# Replacements in a minibinder against a Sulfodiicoccus acidiphilus antioxidant protein

The target was the alkyl hydroperoxide reductase subunit C/thiol specific antioxidant domain-containing protein of Sulfodiicoccus acidiphilus.

Target sequence: MAQPMKVKEVCDFDLNSYRGRNLVLFFYIKDFAKLCTVEAIAFRDKIEYFHSFETEVIGVSKDPVDTHVKFSEEFSLPFTLVSDPKDALRQRFGLKDFMKCRATVLVDSVGKERFRYCSLFDPVSHVRETLRVLSEL

Starting minibinder, 69 residues: GIDWRRFKASIMDQLRAQIAKTKAEDIADDPHERIQLALNEEILRKLERLAREGNYDPAVILKQLGDHL

In silico complex, binder last:
Amino acid sequence: MAQPMKVKEVCDFDLNSYRGRNLVLFFYIKDFAKLCTVEAIAFRDKIEYFHSFETEVIGVSKDPVDTHVKFSEEFSLPFTLVSDPKDALRQRFGLKDFMKCRATVLVDSVGKERFRYCSLFDPVSHVRETLRVLSEL
Amino acid sequence: GIDWRRFKASIMDQLRAQIAKTKAEDIADDPHERIQLALNEEILRKLERLAREGNYDPAVILKQLGDHL
Repeated sequence: MAQPMKVKEVCDFDLNSYRGRNLVLFFYIKDFAKLCTVEAIAFRDKIEYFHSFETEVIGVSKDPVDTHVKFSEEFSLPFTLVSDPKDALRQRFGLKDFMKCRATVLVDSVGKERFRYCSLFDPVSHVRETLRVLSEL
Repeated sequence: GIDWRRFKASIMDQLRAQIAKTKAEDIADDPHERIQLALNEEILRKLERLAREGNYDPAVILKQLGDHL
């Protein structure tokens, strides 16, 4: 889908709908927080590399849909943001530790987790390391 | 409970290590890395000020981290 819904509640997000493509889920803390903004912009600026690996990028945080819409529009984010206020998706991936509050998970085209990356103070590395792993699949 | 003094010290140590690692790398032509470094230095300065003031209130620490993270 060239222009999917830019913002979804987690109840409308279906991991199985991404079969056939790789999926990068980046879990971040808060819309408009300073390092979170750097992270989102870094993913945005590399989006064509992810697409070249047949990979979709999804941002996940607790923020409500209204805030996600503003965040997406302000920074022209070309990927979907998922509102997960109760951390259901984060818990599904076992990312409850504070040091995992900034984390990225790569799920391949058949639904298998291939990579996870946690770095609280190096958001830019999430993009670089995930692209590196994608290039080696 | 959480020993918030030790938790804050661990976060500051990790932040110092990240700043040192980034400064050791040549990031002159990477604008995202330069912005990230400046933000991490700002976060560290805020946490250091709170430590000098003896402020270990977890609500204050978490707010400072949340607004910058």

All structures and effects on binding were computed rather than measured.

In the starting model, binder helix 1 lay against target loop residues F98, M99, F121 and D122. Helix 2 reached from target D45, V124 and R128 across to target K34 and L35. The end of helix 3 and the terminal residue made backbone hydrogen bonds with target K34, L35 and C36. Each mutant was built on and compared with the parent, the best design up to that point.

## The surface around target F121

Predicted affinity for L15W+Q36F was severely compromised. In the parent, L15 on helix 1 rested against target F121, while Q36 on helix 2 hydrogen-bonded to target D122 and the target V124 backbone. The mutant could not be placed reliably, so its contacts were unknown. The aromatic rings may have been too bulky, but neither could be blamed alone.

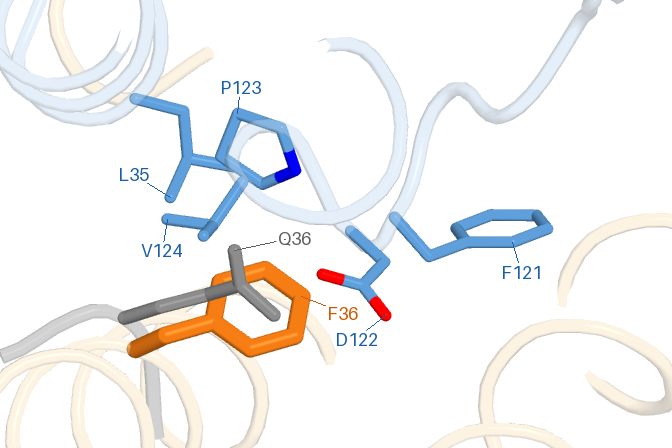
Q36F beside target L35 and F121 to V124, with the old side chain gray, the new one orange and target residues blue. The close-ups each come from a single predicted structure, whose polar contacts are dashed; the text follows the consensus of the predictions, so the two can differ.

The L15Y+H68W mutant looked like a worse binder than the parent in the model. Y15 still met target F121. On helix 3, W68 kept the backbone bond to target L35 but lost histidine's hydrogen bond to target K34, which also lost its salt bridge with binder E42. These polar losses may have outweighed a new contact between P58 and target F98.

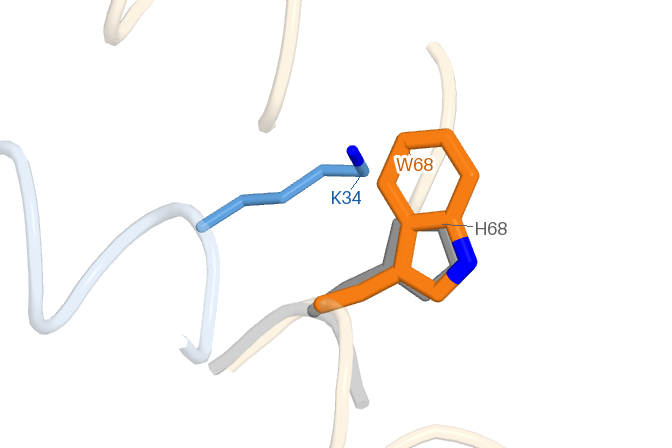
H68W beside target K34.

L15M+L69H was predicted to make the design bind far worse. M15 stayed against target F121, and the terminal H69 retained leucine's contacts with target I29, L120 and F121. Those neighbours are hydrophobic and may suit a polar imidazole poorly, although the replacements were not separated. Elsewhere, I11 lost touch with target M99, and I43 with target L35.

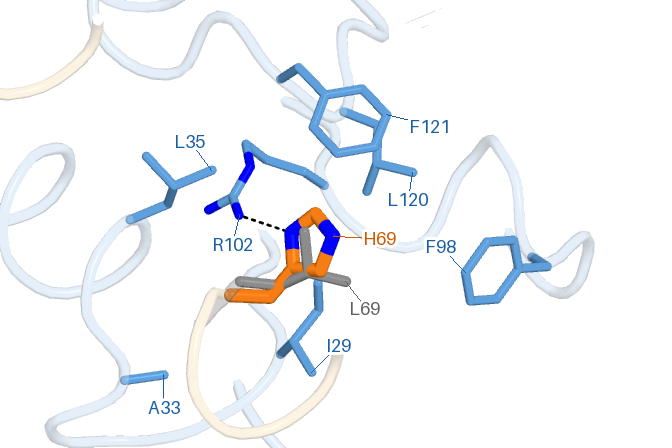
L69H among target I29, R102, L120 and F121.

Modelled affinity for L15F+L39T was compromised. F15 remained on target F121, and T39, on helix 2, on target K34 and L35. However, H32 and Q36 no longer rested against target V124. Either the larger ring or the shorter, more polar threonine could have changed how the helices sat.

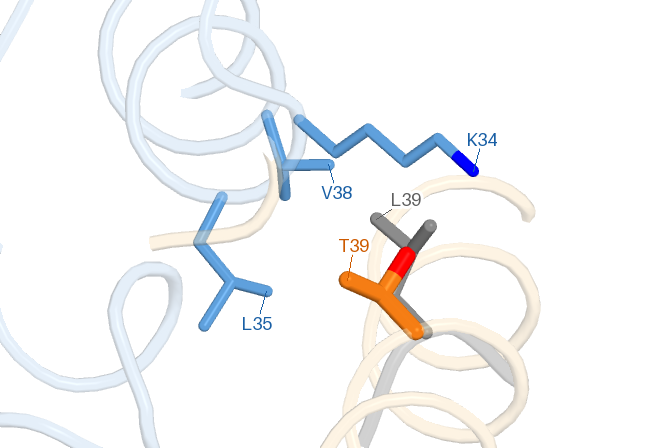
L39T with target K34, L35 and V38.

The N40F+H68L mutant was predicted to be a far worse binder than the parent. On helix 2, F40 added contact with target L35 but gave up asparagine's hydrogen bond to the target F121 backbone. L68 lost both its packing and its hydrogen bond with target K34, and the bond from Q18 to target D122 also disappeared. Added hydrophobic surface apparently did not repay the lost polar pairings.

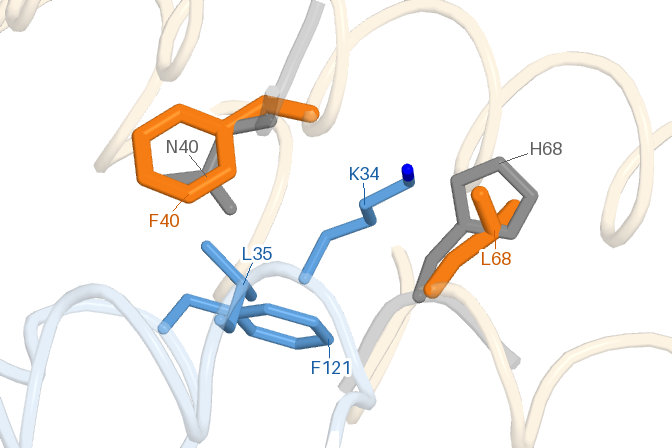
N40F+H68L with target K34, L35 and F121.

## The binder's C-terminus and acidic side chains

E33N+L69V left predicted binding about the same. On helix 2, N33 lost the salt bridge to target R128 but also removed a negative charge near target D122, effects that may have cancelled. V69 no longer reached target L120 or F121, yet still touched target I29 and kept its backbone bonds to target C36 and R102. A smaller aliphatic residue seemed acceptable here, at least in this pairing.

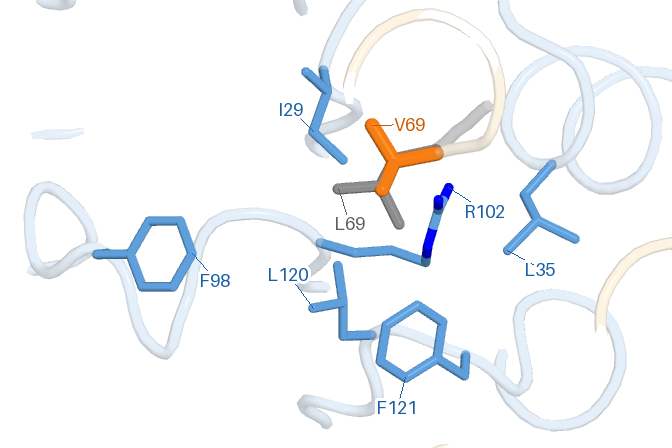
L69V among target I29, R102, L120 and F121.

Computed affinity for D67W was essentially unaltered. This helix 3 position traded a salt bridge with target K30 for packing against target K30 and F32, while its backbone bond to target K34 persisted. The trade may have been even, or the backbone may have mattered more than the side chain.

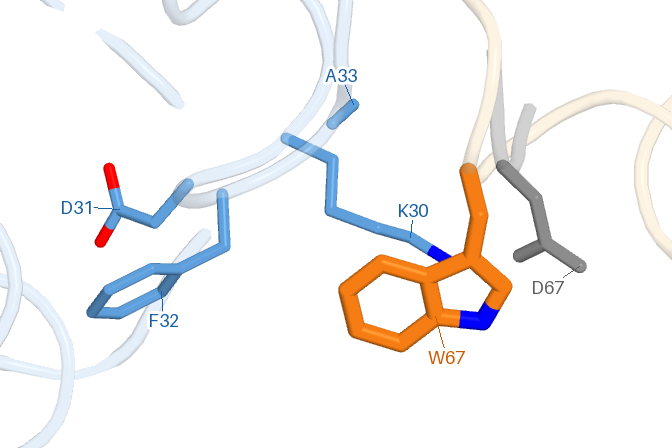
D67W alongside target K30, D31, F32 and A33.

In the model, the E42D mutant looked like neither a better nor a worse binder than the parent. Shortening this helix 2 side chain broke its salt bridge with target K34 and left it without a stable partner. That ion pair probably contributed little, as is common where water competes for the charges.

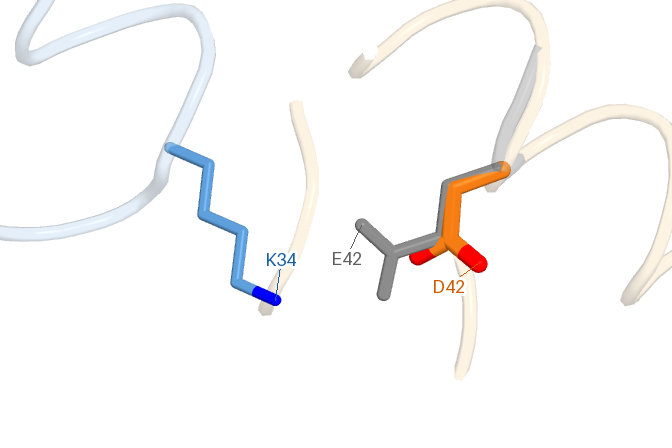
E42D near target K34.

## Helix 2 and the preceding loop

H32N+Q36A was predicted to make the design bind better, and this mutant became the parent. N32 kept the hydrogen bond to target D45 while shedding histidine's packing against target I41, A42 and V124. A36 touched only target P123, without glutamine's hydrogen bonds. Elsewhere, Q14 gained contact with target F121, H68 gained a backbone bond to target K34, and K46 came close to that same lysine. Smaller side chains may have let the binder settle more comfortably, but neither replacement was tested alone.

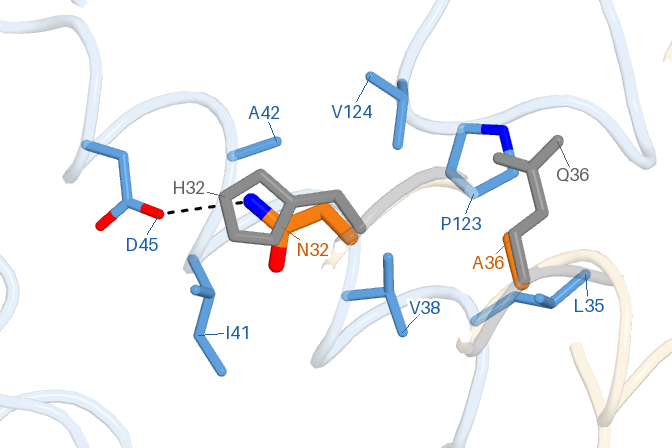
H32N+Q36A with target I41, A42, D45, P123 and V124.

Expected affinity for K46Q was about unchanged. Glutamine removed the positive charge that helix 2 held near target K34, but the E42 salt bridge to that lysine also went, as did a contact between L69 and target F98. Any relief of repulsion was presumably small or offset.

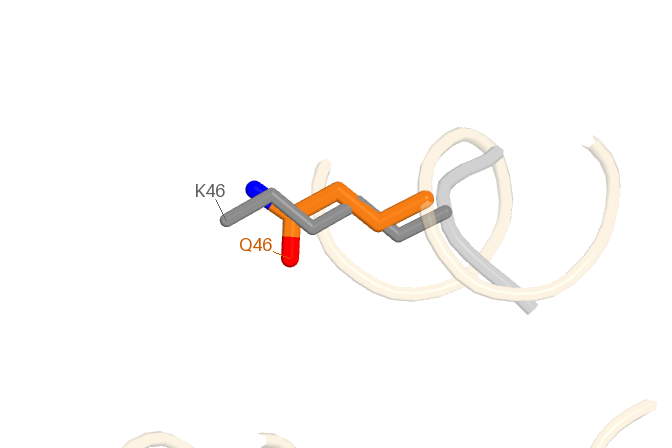
K46Q, with no target residue near enough to draw.

The D29G mutant was modelled as no better or worse a binder than the parent. Neither residue at this loop position made a lasting contact with the target, which may explain why losing the charge and adding flexibility mattered little.

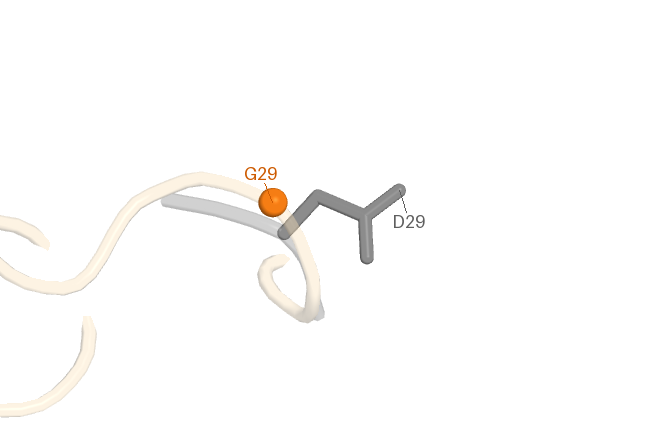
D29G, with no target residue within drawing range.

I43F made the design bind better in the prediction, and it was carried forward with H32N+Q36A. In the parent, I43 on helix 2 had no persistent target contact, and the new ring only grazed target F121. L65 gained contact with target F98, while E42 lost its salt bridge to target K34. The direct contacts did not explain the gain, though the ring may have adjusted packing between the binder's helices.

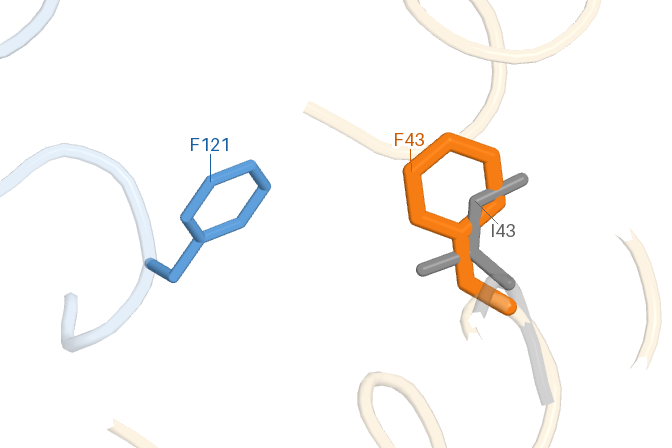
I43F near target F121.

## The hydrophobic contacts and their periphery

Predicted affinity for H68F+L69Y was severely compromised. F68 kept the backbone bond to target L35 but leaned on target K34 instead of target L35 and F121. Y69 lost contact with target I29 and the backbone bond to target C36. The larger rings may have pushed the terminus out of position, though their separate effects were unknown.

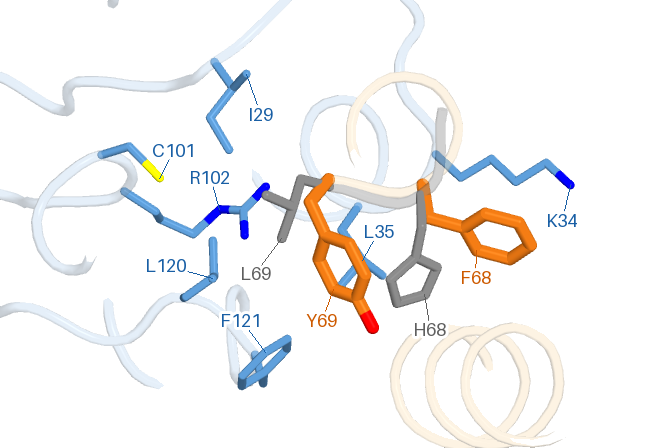
H68F+L69Y among target I29, K34, L35, R102, L120 and F121.

The L15V+I19V mutant looked about equal to the parent in computed binding. V15 still rested against target F121, and position 19, also on helix 1, had no regular target partner before or after. Valine apparently supplied enough branched hydrophobic surface at position 15.

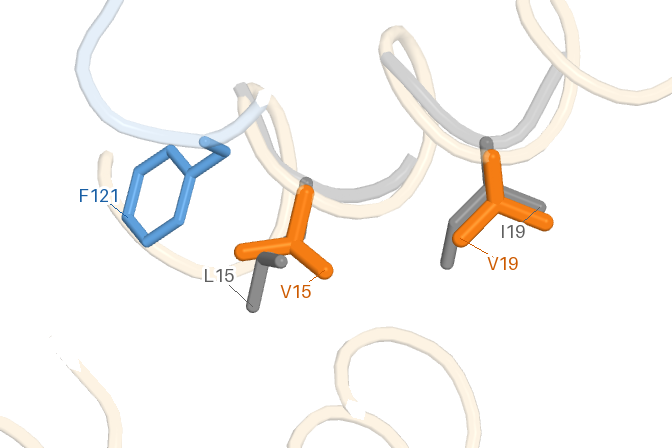
L15V+I19V with target F121.

L15A was predicted to make the design bind worse. A15 still touched target F121, and N40 and F43 now packed against that ring too, but L65 lost its contact with target F98. A methyl group was probably too small to support the packing that leucine or valine provided.

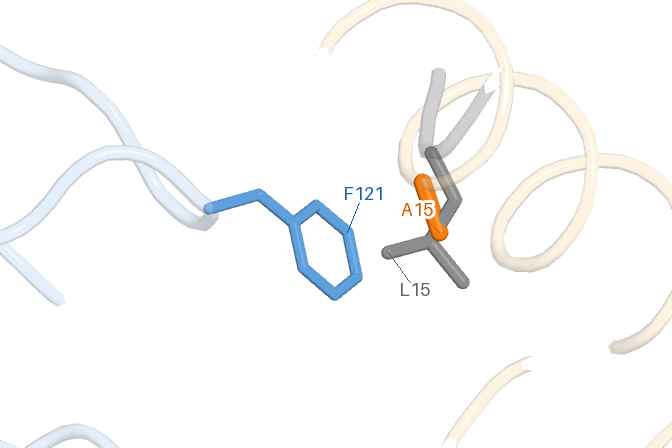
L15A beside target F121.

Modelled affinity for R45V+R49Q was effectively unaltered. Neither helix 2 position engaged the target consistently before or after replacement, so these positive charges seemed to matter little to the interface.

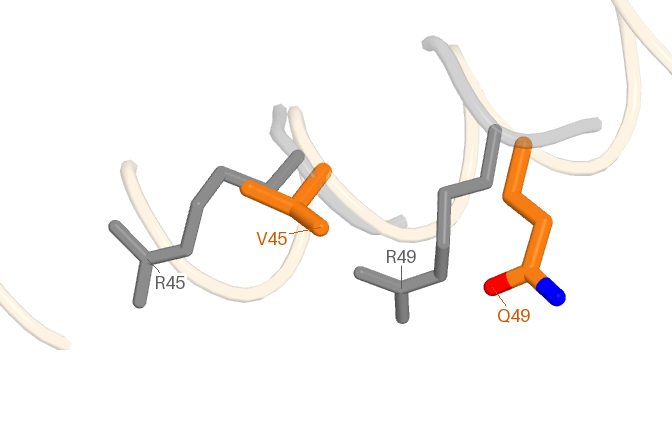
R45V+R49Q, with no target residue close enough to show.

## The whole interface

The best design carried H32N+Q36A+I43F. It was predicted to bind far better than the starting design, and its interface was modelled with confidence.

Final sequence: GIDWRRFKASIMDQLRAQIAKTKAEDIADDPNERIALALNEEFLRKLERLAREGNYDPAVILKQLGDHL

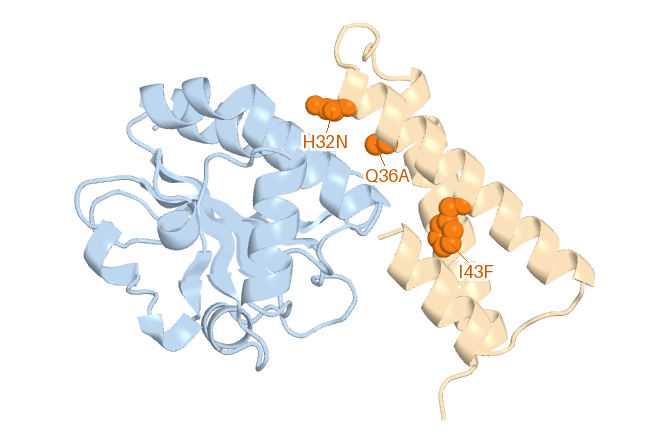
The final complex, with the target pale blue, the binder pale orange and the side chains of H32N+Q36A+I43F as orange spheres.

The predictions favored a binder that surrounded target F121, using Q14, L15, Q18, H68 and L69, with F7 and L65 on target F98 and L39 on target K34 and L35. Hydrogen bonds ran from Q18 to target D122, from N40 to the target F121 backbone, and from the backbone of binder residues 67 to 69 to target K34 through C36.

Position 15 fared best with a medium, branched aliphatic side chain. On helix 2, the models preferred a compact hydrogen-bonding residue at 32 together with alanine at 36, and phenylalanine at 43. At the terminus they favored keeping H68 and an aliphatic residue at 69. The salt bridges from positions 42 and 67 each appeared dispensable.

The predictions argued against alanine at 15. With less certainty, because the evidence came from paired replacements, they also argued against aromatic rings at 15, 36, 40 and 69, methionine at 15, threonine at 39, and hydrophobic substitutes for H68.